Mutating an antibody Fv against the probable ribonuclease VapC32

Target, VapC32 from Pseudomonadota: MMLVDSAIWIDHFDGRNTSLQPLLEQDGVLTHPLVITEIALGNLPQRDSTLQILQNLPHIEEASHAEALALLHSQRLDGSGIGCVDLHLLCAVKRRPGTRLWTRDRKLNKAATAMGLAGHPAAA

Starting Fv: VH: QVQLQQSGAEVMKPGASVKISCKGTGYDFEGYDMEWVKQRPGHGLERIGEIDLFFDTTNYNEKFRGKATFTADKSSKTAYMQLSSLTSEDSAVYYCARGADDGPAMSYWGQGTSVTVSS VL: DVLMTQTPLSLPVSLGDQASISCRSSQSPVDFLVFPYPEWYLQKPGQSPKLLIYKNSNRASGVPDRFSGSGSGTDFTLKISRVEAEDLGVYYCFQLYLGKGTFGGGTKLEIK

Predicted complex (target, then binder):
Amino acid sequence: MMLVDSAIWIDHFDGRNTSLQPLLEQDGVLTHPLVITEIALGNLPQRDSTLQILQNLPHIEEASHAEALALLHSQRLDGSGIGCVDLHLLCAVKRRPGTRLWTRDRKLNKAATAMGLAGHPAAA
Amino acid sequence: QVQLQQSGAEVMKPGASVKISCKGTGYDFEGYDMEWVKQRPGHGLERIGEIDLFFDTTNYNEKFRGKATFTADKSSKTAYMQLSSLTSEDSAVYYCARGADDGPAMSYWGQGTSVTVSS
Amino acid sequence: DVLMTQTPLSLPVSLGDQASISCRSSQSPVDFLVFPYPEWYLQKPGQSPKLLIYKNSNRASGVPDRFSGSGSGTDFTLKISRVEAEDLGVYYCFQLYLGKGTFGGGTKLEIK
């Protein structure tokens, strides 16, 4: 299972991404409420139907704020350049065995890689 | 400011190989795909494919599979396209291009590299 | 393979006229949450292509408001409300669909 960040979704909407479609067909995609919120803050084609479709995809269980702060402390993520949403995504993925985070954000991917949580569908 | 600087013109014999370079400056080189585009004299634009510099994957237009090979040297911020088994139909201007953060596939273009295959 | 059929091939205009260029995609937008936007490029003689329009109707930075894009489904249009001399050149539409990118054949905008 792959948690897909908002930038990957936007590339897919725009037709640039080659790898998300096969993963969707294999039921390998998880969503997160904060990712859906980030998507919703932008300009979105067919907005109402797109958001409803995203809401109906399988959701990863959210981490609590306390769990996210504990991860920040234990992994020394202060000053790493990742944001609040990024921290919650890392925490949610860390809680779910066999799940990886797919992101193009360099700082988030660096943190995910250091924790063994980074993923990409084309990677062997 | 984003800049894409391509290598100079090449005159090649049929059957040879050529390697075109595209150096990207003024942005996070590894954060963006690099597109490659062909334009034969008197013809339109034709997309060859792309290299994903973040994940190190390539995607080729089927017409160019086996003809073009994309590579990159991330330390020098340079993307490469090699064209193999050159014929006169490979005589063209070749562009590299990069998109913007939100929107278009090709906002920034190199100056073009002319390849001439003389029989 | 996706085909982008662009018409006309040549478009002679007088300065100040409206110009209209059509582009048709052979790819129906049927895949899950893929919104295949046309992009429009202008190439002047001896220059690299320049982006004009992206995501169907958004103008690139520095592009005058006399340029507009529209359309839906498989049929798209670029309009120039009042052609100026600097608008002359070859126009290309372009579409990405699941990483497959296809240019139209081009439309030469010229004075006559």

Binder residues carry H: or L: for the heavy or light chain, numbered sequentially along each, and target residues have no prefix. The heavy chain meets R104 and R106 with acidic and aromatic side chains. CDR-L1 covers a hydrophobic patch around F13 and I53, while CDR-L3 and CDR-H3 meet the loop at G15 and R16. All structures and binding changes here are computational predictions, not observations. Each variant is built on the working design, the best so far, and compared with it.

1. The mutations are F to Y at position H:55, L to D at L:33 and G to S at L:99. H:F55 rests on W102, R104 and H120, L:L33 on F13, T50, I53 and L54, and L:G99 shares a backbone hydrogen bond with G15. Predicted affinity falls sharply. The complex cannot be modelled reliably, so the new contacts are unknown, though a carboxylate in the hydrophobic patch is a plausible cause.

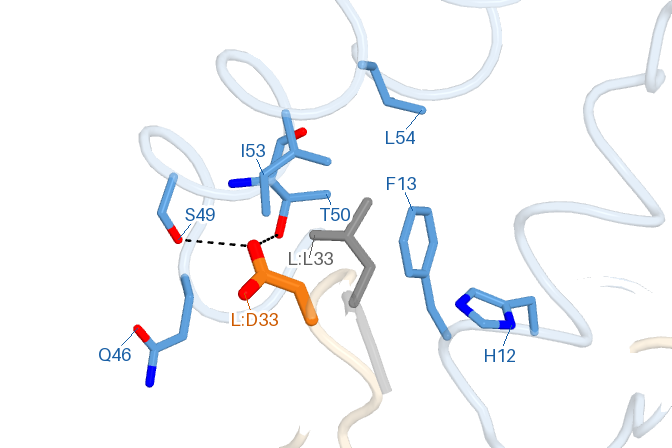
L to D at L:33 near F13, T50, I53 and L54, with the old side chain gray, the new one orange and target residues blue. Here and below, any dashes link polar atoms that lie close in one sampled model; the text counts only contacts that most of the models share.

2. This variant changes G to A at position H:31, D to N at H:33 and D to A at L:31. R104 hydrogen-bonds to the H:G31 backbone and pairs with H:D33, while L:D31 touches Q21 near the like-charged E25. It ranks better and becomes the working design. H:A31 keeps the backbone bond, H:N33 hydrogen-bonds to R104, and the L:F32 backbone gains a bond to Q21. Relief of repulsion from E25 may contribute.

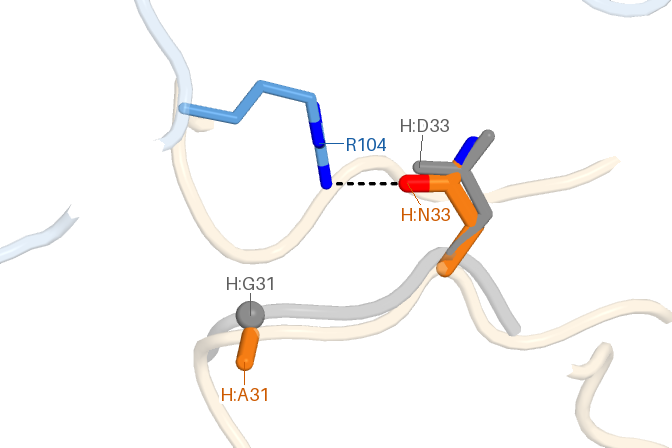
G to A at H:31 and D to N at H:33, beside R104.

3. Next come G to L at position H:103, whose backbone bonds to R16, and L to R at L:96, which lies against G15 and R16. The pair is predicted to be harmless but no better, and is not kept. H:L103 loses the bond, L:R96 retains both contacts, H:P104 settles on D14 and R16, and H:N59 reaches T18. Gains and losses may cancel.

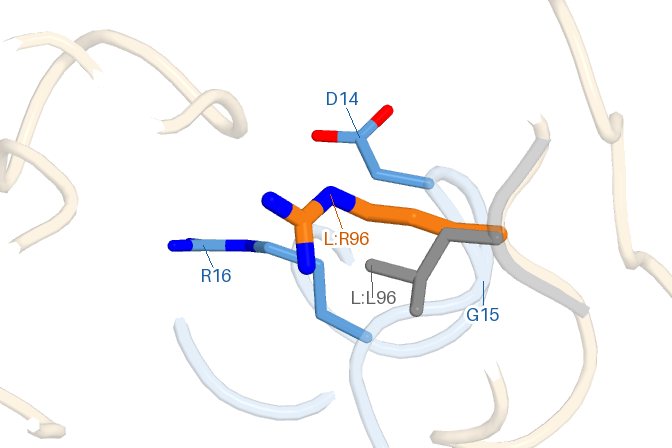
L to R at L:96, with D14, G15 and R16.

4. D to I at position H:28 accompanies F to V at L:35 and Y to Q at L:37. H:D28 forms a salt bridge with R106, L:F35 covers F13, P45 and Q46, and L:Y37 grazes P45. The set is expected to hurt. H:I28 touches R106, but the salt bridges from H:28 and H:E30 are gone, and L:V35 keeps only its backbone bond to F13. Either lost charge pairing or lost ring packing could be responsible.

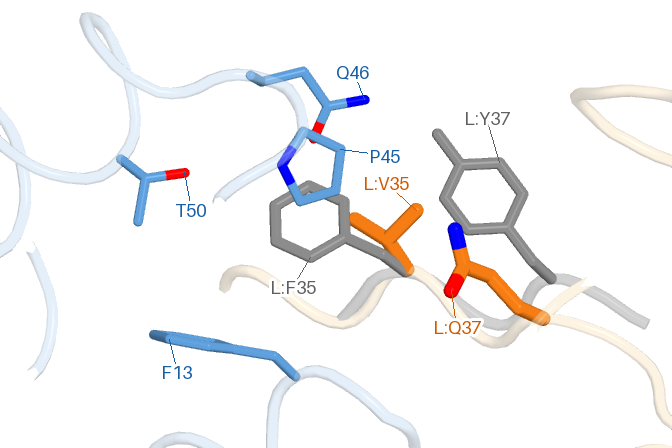
F to V at L:35 and Y to Q at L:37, near F13, P45 and Q46.

5. The changes are D to E at position H:52, a salt-bridge partner of R104, and F to H at H:55, which contacts W102, R104 and H120. The calculation strongly disfavors them. H:E52 finds no stable partner, H:H55 keeps H120 and bonds to the T103 backbone, and H:A31 releases R104. The loosened hold on R104 probably explains the drop.

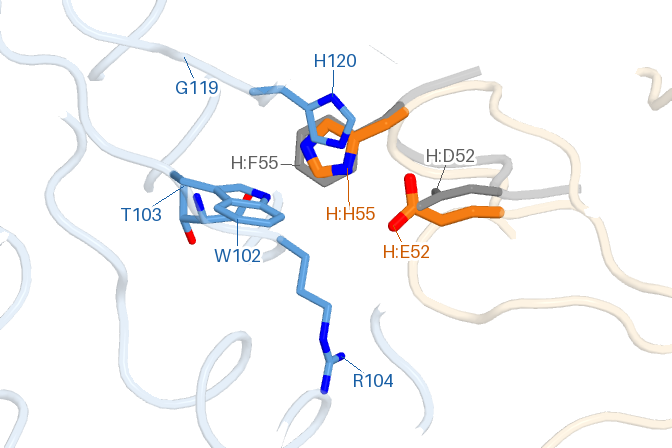
F to H at H:55 and D to E at H:52, with W102, T103, R104 and H120.

6. K to R at position L:55 is paired with L to Q at L:98. The lysine forms a salt bridge with D14, and the leucine leans on Q21 while its backbone bonds to G15. This variant ranks worse. L:R55 keeps the bridge and adds a bond to the N43 backbone, but Q21 loses both its L:98 packing and its bond from L:F32, which may outweigh the gain.

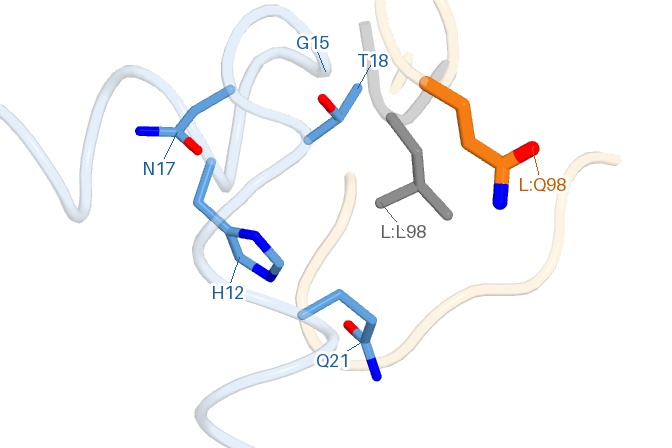
L to Q at L:98, near G15, T18 and Q21.

7. Here the mutations are D to G at position H:28, which pairs with R106, and D to E at H:101, which has no lasting target contact. Predicted affinity falls. H:G28 loses touch with the target and H:E101 only brushes D11 and R16, so the missing salt bridge is the likelier cause.

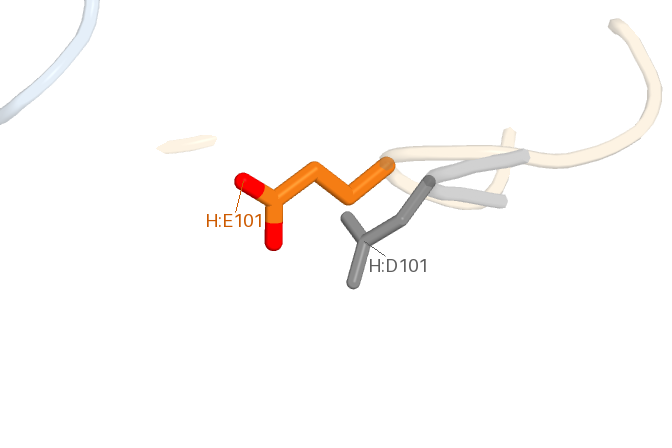
D to E at H:101, with no target residue close enough to draw.

8. This variant takes F to P at position L:32 and L to M at L:96. L:F32 lies on L24, I53 and L57, with backbone bonds to H12 and Q21, and L:L96 meets G15 and R16. The pair is expected to help and is carried forward. L:P32 keeps only the H12 bond and L:M96 keeps both contacts, while L:L33 gains W9 and L:Y37 settles on P45. Proline may set CDR-L1 in a shape that repays the lost packing, though neither mutation is tested alone.

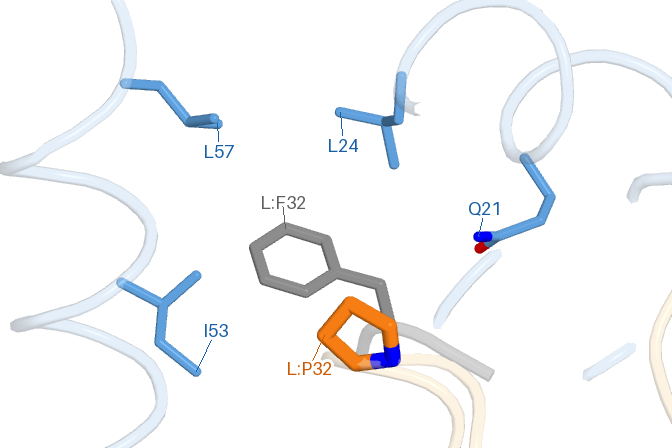
F to P at L:32, with Q21, L24, I53 and L57.

9. D to L at position H:52 comes with Y to F at L:97 and G to D at L:99. H:D52 pairs with R104, L:Y97 skims G15, and L:G99 bonds to the G15 backbone. The variant ranks far worse. L:D99 adds hydrogen bonds to N17 and T18, but H:L52 now touches N17, and R104 loses its bonds to H:31, H:33 and H:52. New bonds elsewhere apparently cannot replace that network.

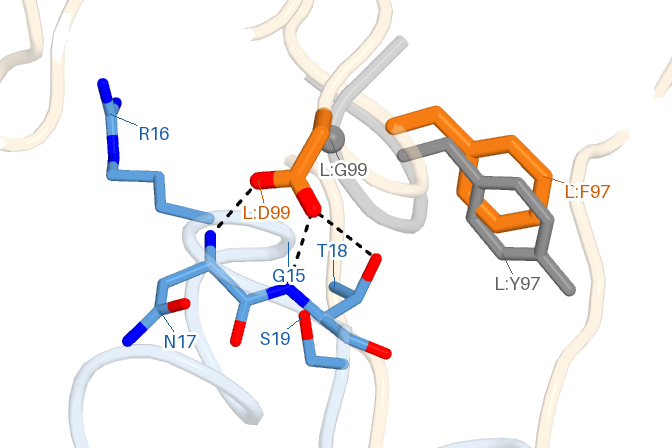
G to D at L:99 and Y to F at L:97, along G15 to S19.

10. The mutations are N to Q at position H:33, which hydrogen-bonds to R104, and P to W at H:104, which only grazes R16. They are predicted to be harmful. H:W104 bonds to D11 and R16 and lies against both and R104, whereas H:Q33 loses its hydrogen bond. The longer amide may fit poorly, or the indole may strain the loop.

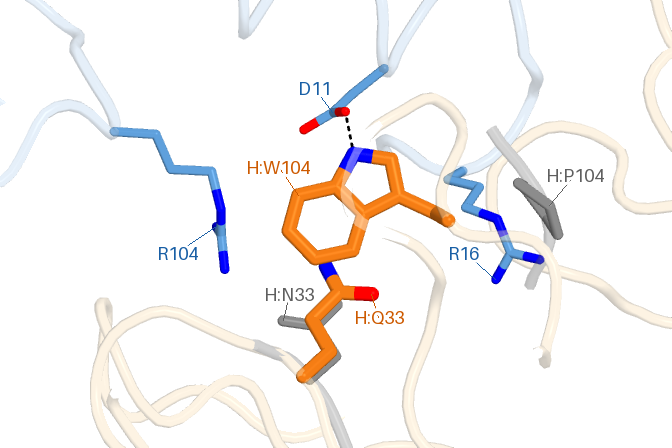
P to W at H:104 and N to Q at H:33, with D11, R16 and R104.

11. N to D at position H:33 joins P to F at H:104 and L to A at L:98. The old side chains respectively bond to R104, brush R16 and rest on Q21. Predicted affinity drops steeply. H:D33 forms a salt bridge with R104 and H:F104 reaches I10, D14 and R16, but L:A98 falls short of Q21. That loss and the cost of burying a charge may outweigh the added contacts.

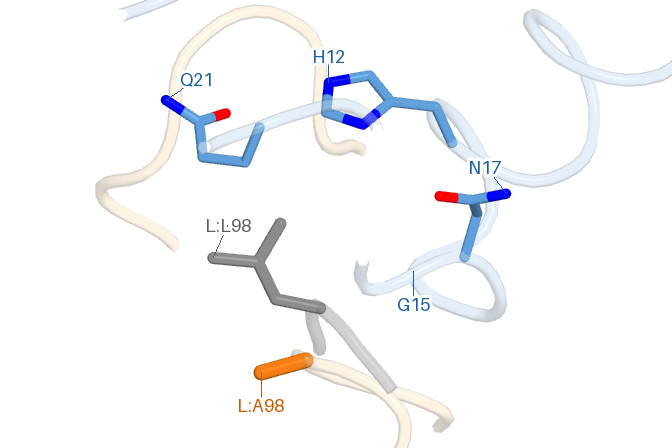
L to A at L:98, near H12, G15 and Q21.

12. This set is N to Y at position H:33, F to T at H:55 and M to S at L:96. H:N33 bonds to R104, H:F55 spans W102, R104 and H120, and L:M96 covers G15 and R16. It is expected to hurt badly. H:Y33 touches R16 and R104 without a hydrogen bond, H:T55 reaches only H120, and L:S96 trades packing for a bond to the G15 backbone. Weaker enclosure of R104 is again a likely factor.

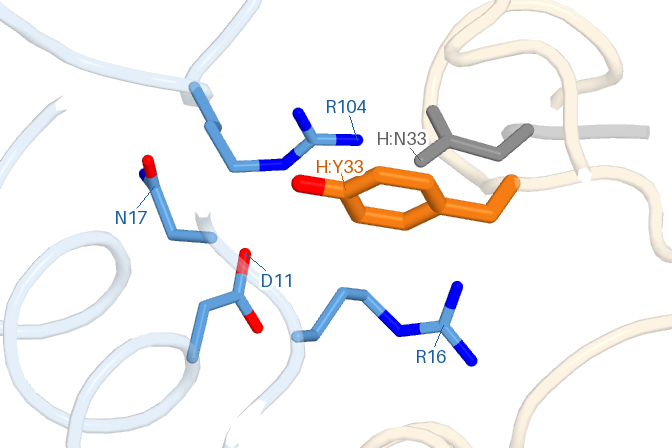
N to Y at H:33, with D11, R16, N17 and R104.

13. N to D at position H:33, the hydrogen-bond partner of R104, is combined with G to Y at H:103, whose backbone bonds to R16. The calculation disfavors the pair. H:D33 forms salt bridges with both R16 and R104, while H:Y103 makes no stable contact. Stripping water from the carboxylate may cost more than the bridges return, or tyrosine may suit the loop poorly.

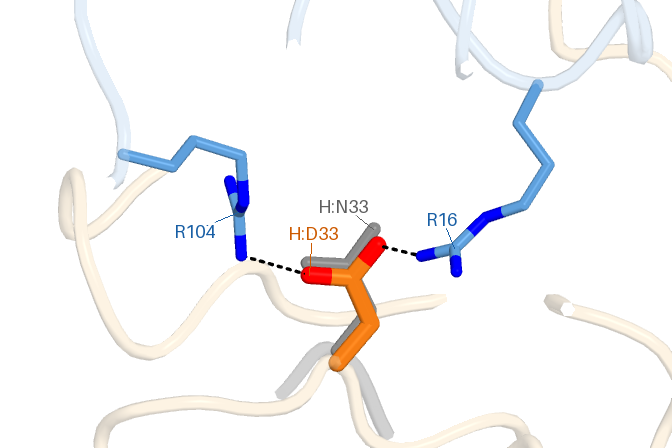
N to D at H:33, with R16 and R104.

14. The changes are N to V at position H:33 and L to K at L:98, where the old side chains bond to R104 and rest on Q21, respectively. They are predicted to be very harmful. H:V33 only skims R16 and R104, and L:K98 keeps just the backbone bond to G15. Losing both side-chain interactions probably accounts for it.

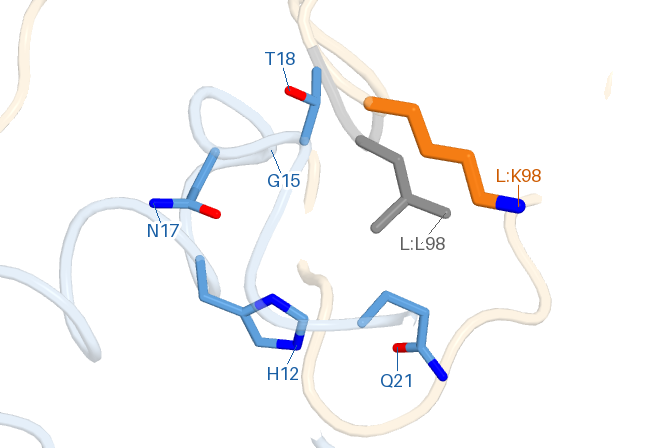
L to K at L:98, near G15, T18 and Q21.

15. Y to L at position H:32 accompanies F to W at H:54 and P to D at L:36. H:F54 lies across R104, R106 and N109, while H:Y32 and L:P36 lightly touch R104 and F13, respectively. The variant ranks far worse. H:W54 adds D105 and L:D36 has no stable contact, while H:N33 loses its bond to R104 and L:K55 its bridge to D14. The mutations may displace these neighbors.

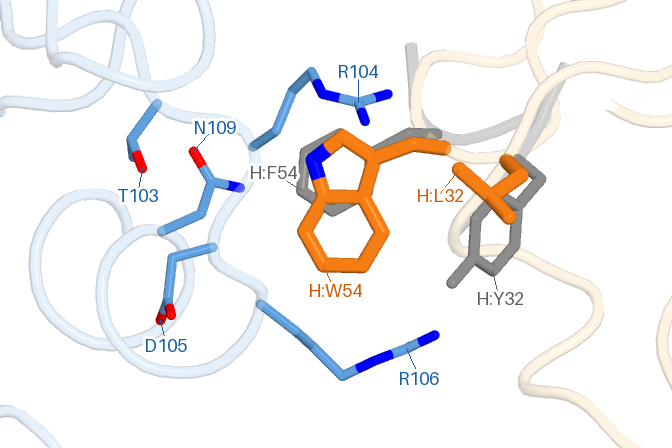
F to W at H:54 and Y to L at H:32, with R104, D105, R106 and N109.

16. Within CDR-H3, G to A at position H:99 is paired with A to G at H:105. Neither old residue makes steady contact with the target. Predicted affinity rises, and this becomes the working design. The new residues also stay clear, but H:P104 now rests on D14 and R16, while L:P32 loses its H12 bond and L:L33 loses L54. The benefit is probably indirect, through loop shape.

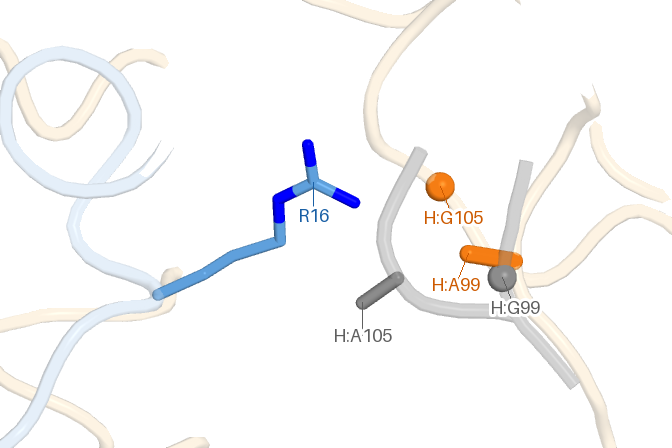
G to A at H:99 and A to G at H:105, with R16.

17. The mutations are E to A at position H:30, N to Q at H:59 and L to V at L:33. H:E30 grazes R106, H:N59 touches T18, and L:L33 sits among W9, F13, T50 and I53. The set is disfavored by the calculation. The heavy-chain contacts are much the same and L:E39 gains a salt bridge with R16, but L:V33 misses W9, suggesting that valine underfills the patch.

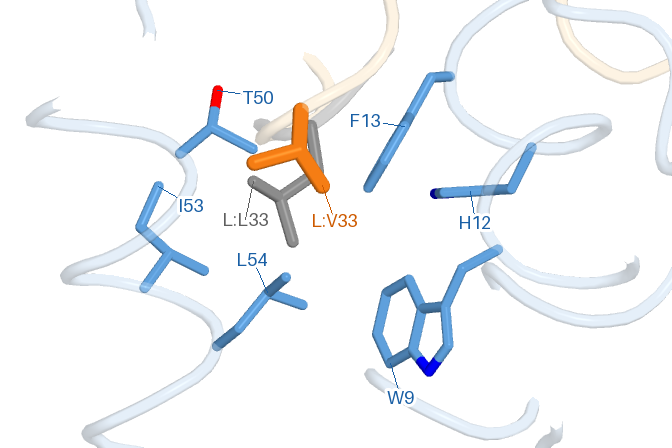
L to V at L:33, among W9, F13, T50 and I53.

The best design is variant 16, which also carries the mutations of variants 2 and 8 and ranks far better than the start in predicted binding.

Final Fv: VH: QVQLQQSGAEVMKPGASVKISCKGTGYDFEAYNMEWVKQRPGHGLERIGEIDLFFDTTNYNEKFRGKATFTADKSSKTAYMQLSSLTSEDSAVYYCARAADDGPGMSYWGQGTSVTVSS VL: DVLMTQTPLSLPVSLGDQASISCRSSQSPVAPLVFPYPEWYLQKPGQSPKLLIYKNSNRASGVPDRFSGSGSGTDFTLKISRVEAEDLGVYYCFQMYLGKGTFGGGTKLEIK

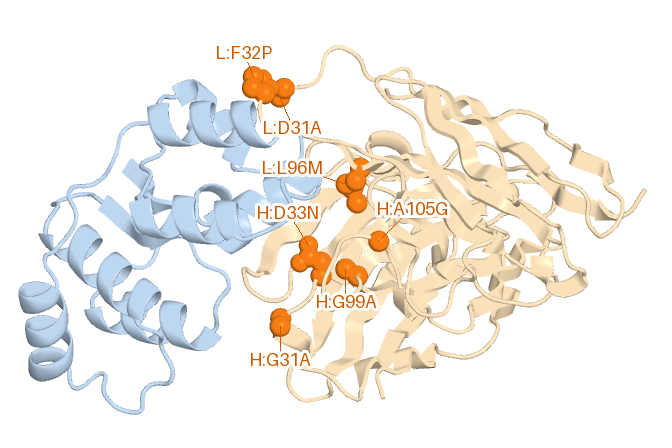
The final complex, with the target pale blue, the binder pale orange and side chains that differ from the start as orange spheres.

Because mutations always come in groups, the preferences of single positions are inferred. Above all, the predictions favor enclosing R104 with a short acid at H:52, asparagine at H:33, the backbone of H:31 and phenylalanines at H:54 and H:55. They also favor charge partners for R106 and D14, supplied by H:D28 and L:K55.

On the light-chain side, they favor leucine at L:33 in the hydrophobic patch, an aromatic ring at L:35 over F13 and P45, and leucine at L:98 against Q21, with backbone bonds from L:35 to F13 and from L:98 and L:99 to G15. A long side chain such as methionine suits L:96. Proline at L:32, alanine at H:99 and glycine at H:105 appear useful for loop shape, with H:P104 lying on D14 and R16.

The predictions argue against an acid in the hydrophobic patch or near E25, shorter side chains at the hydrophobic anchors, and any loosening around R104. Extra contacts, whether salt bridges from H:33 or a large aromatic at H:104, are not by themselves a sign of higher predicted affinity.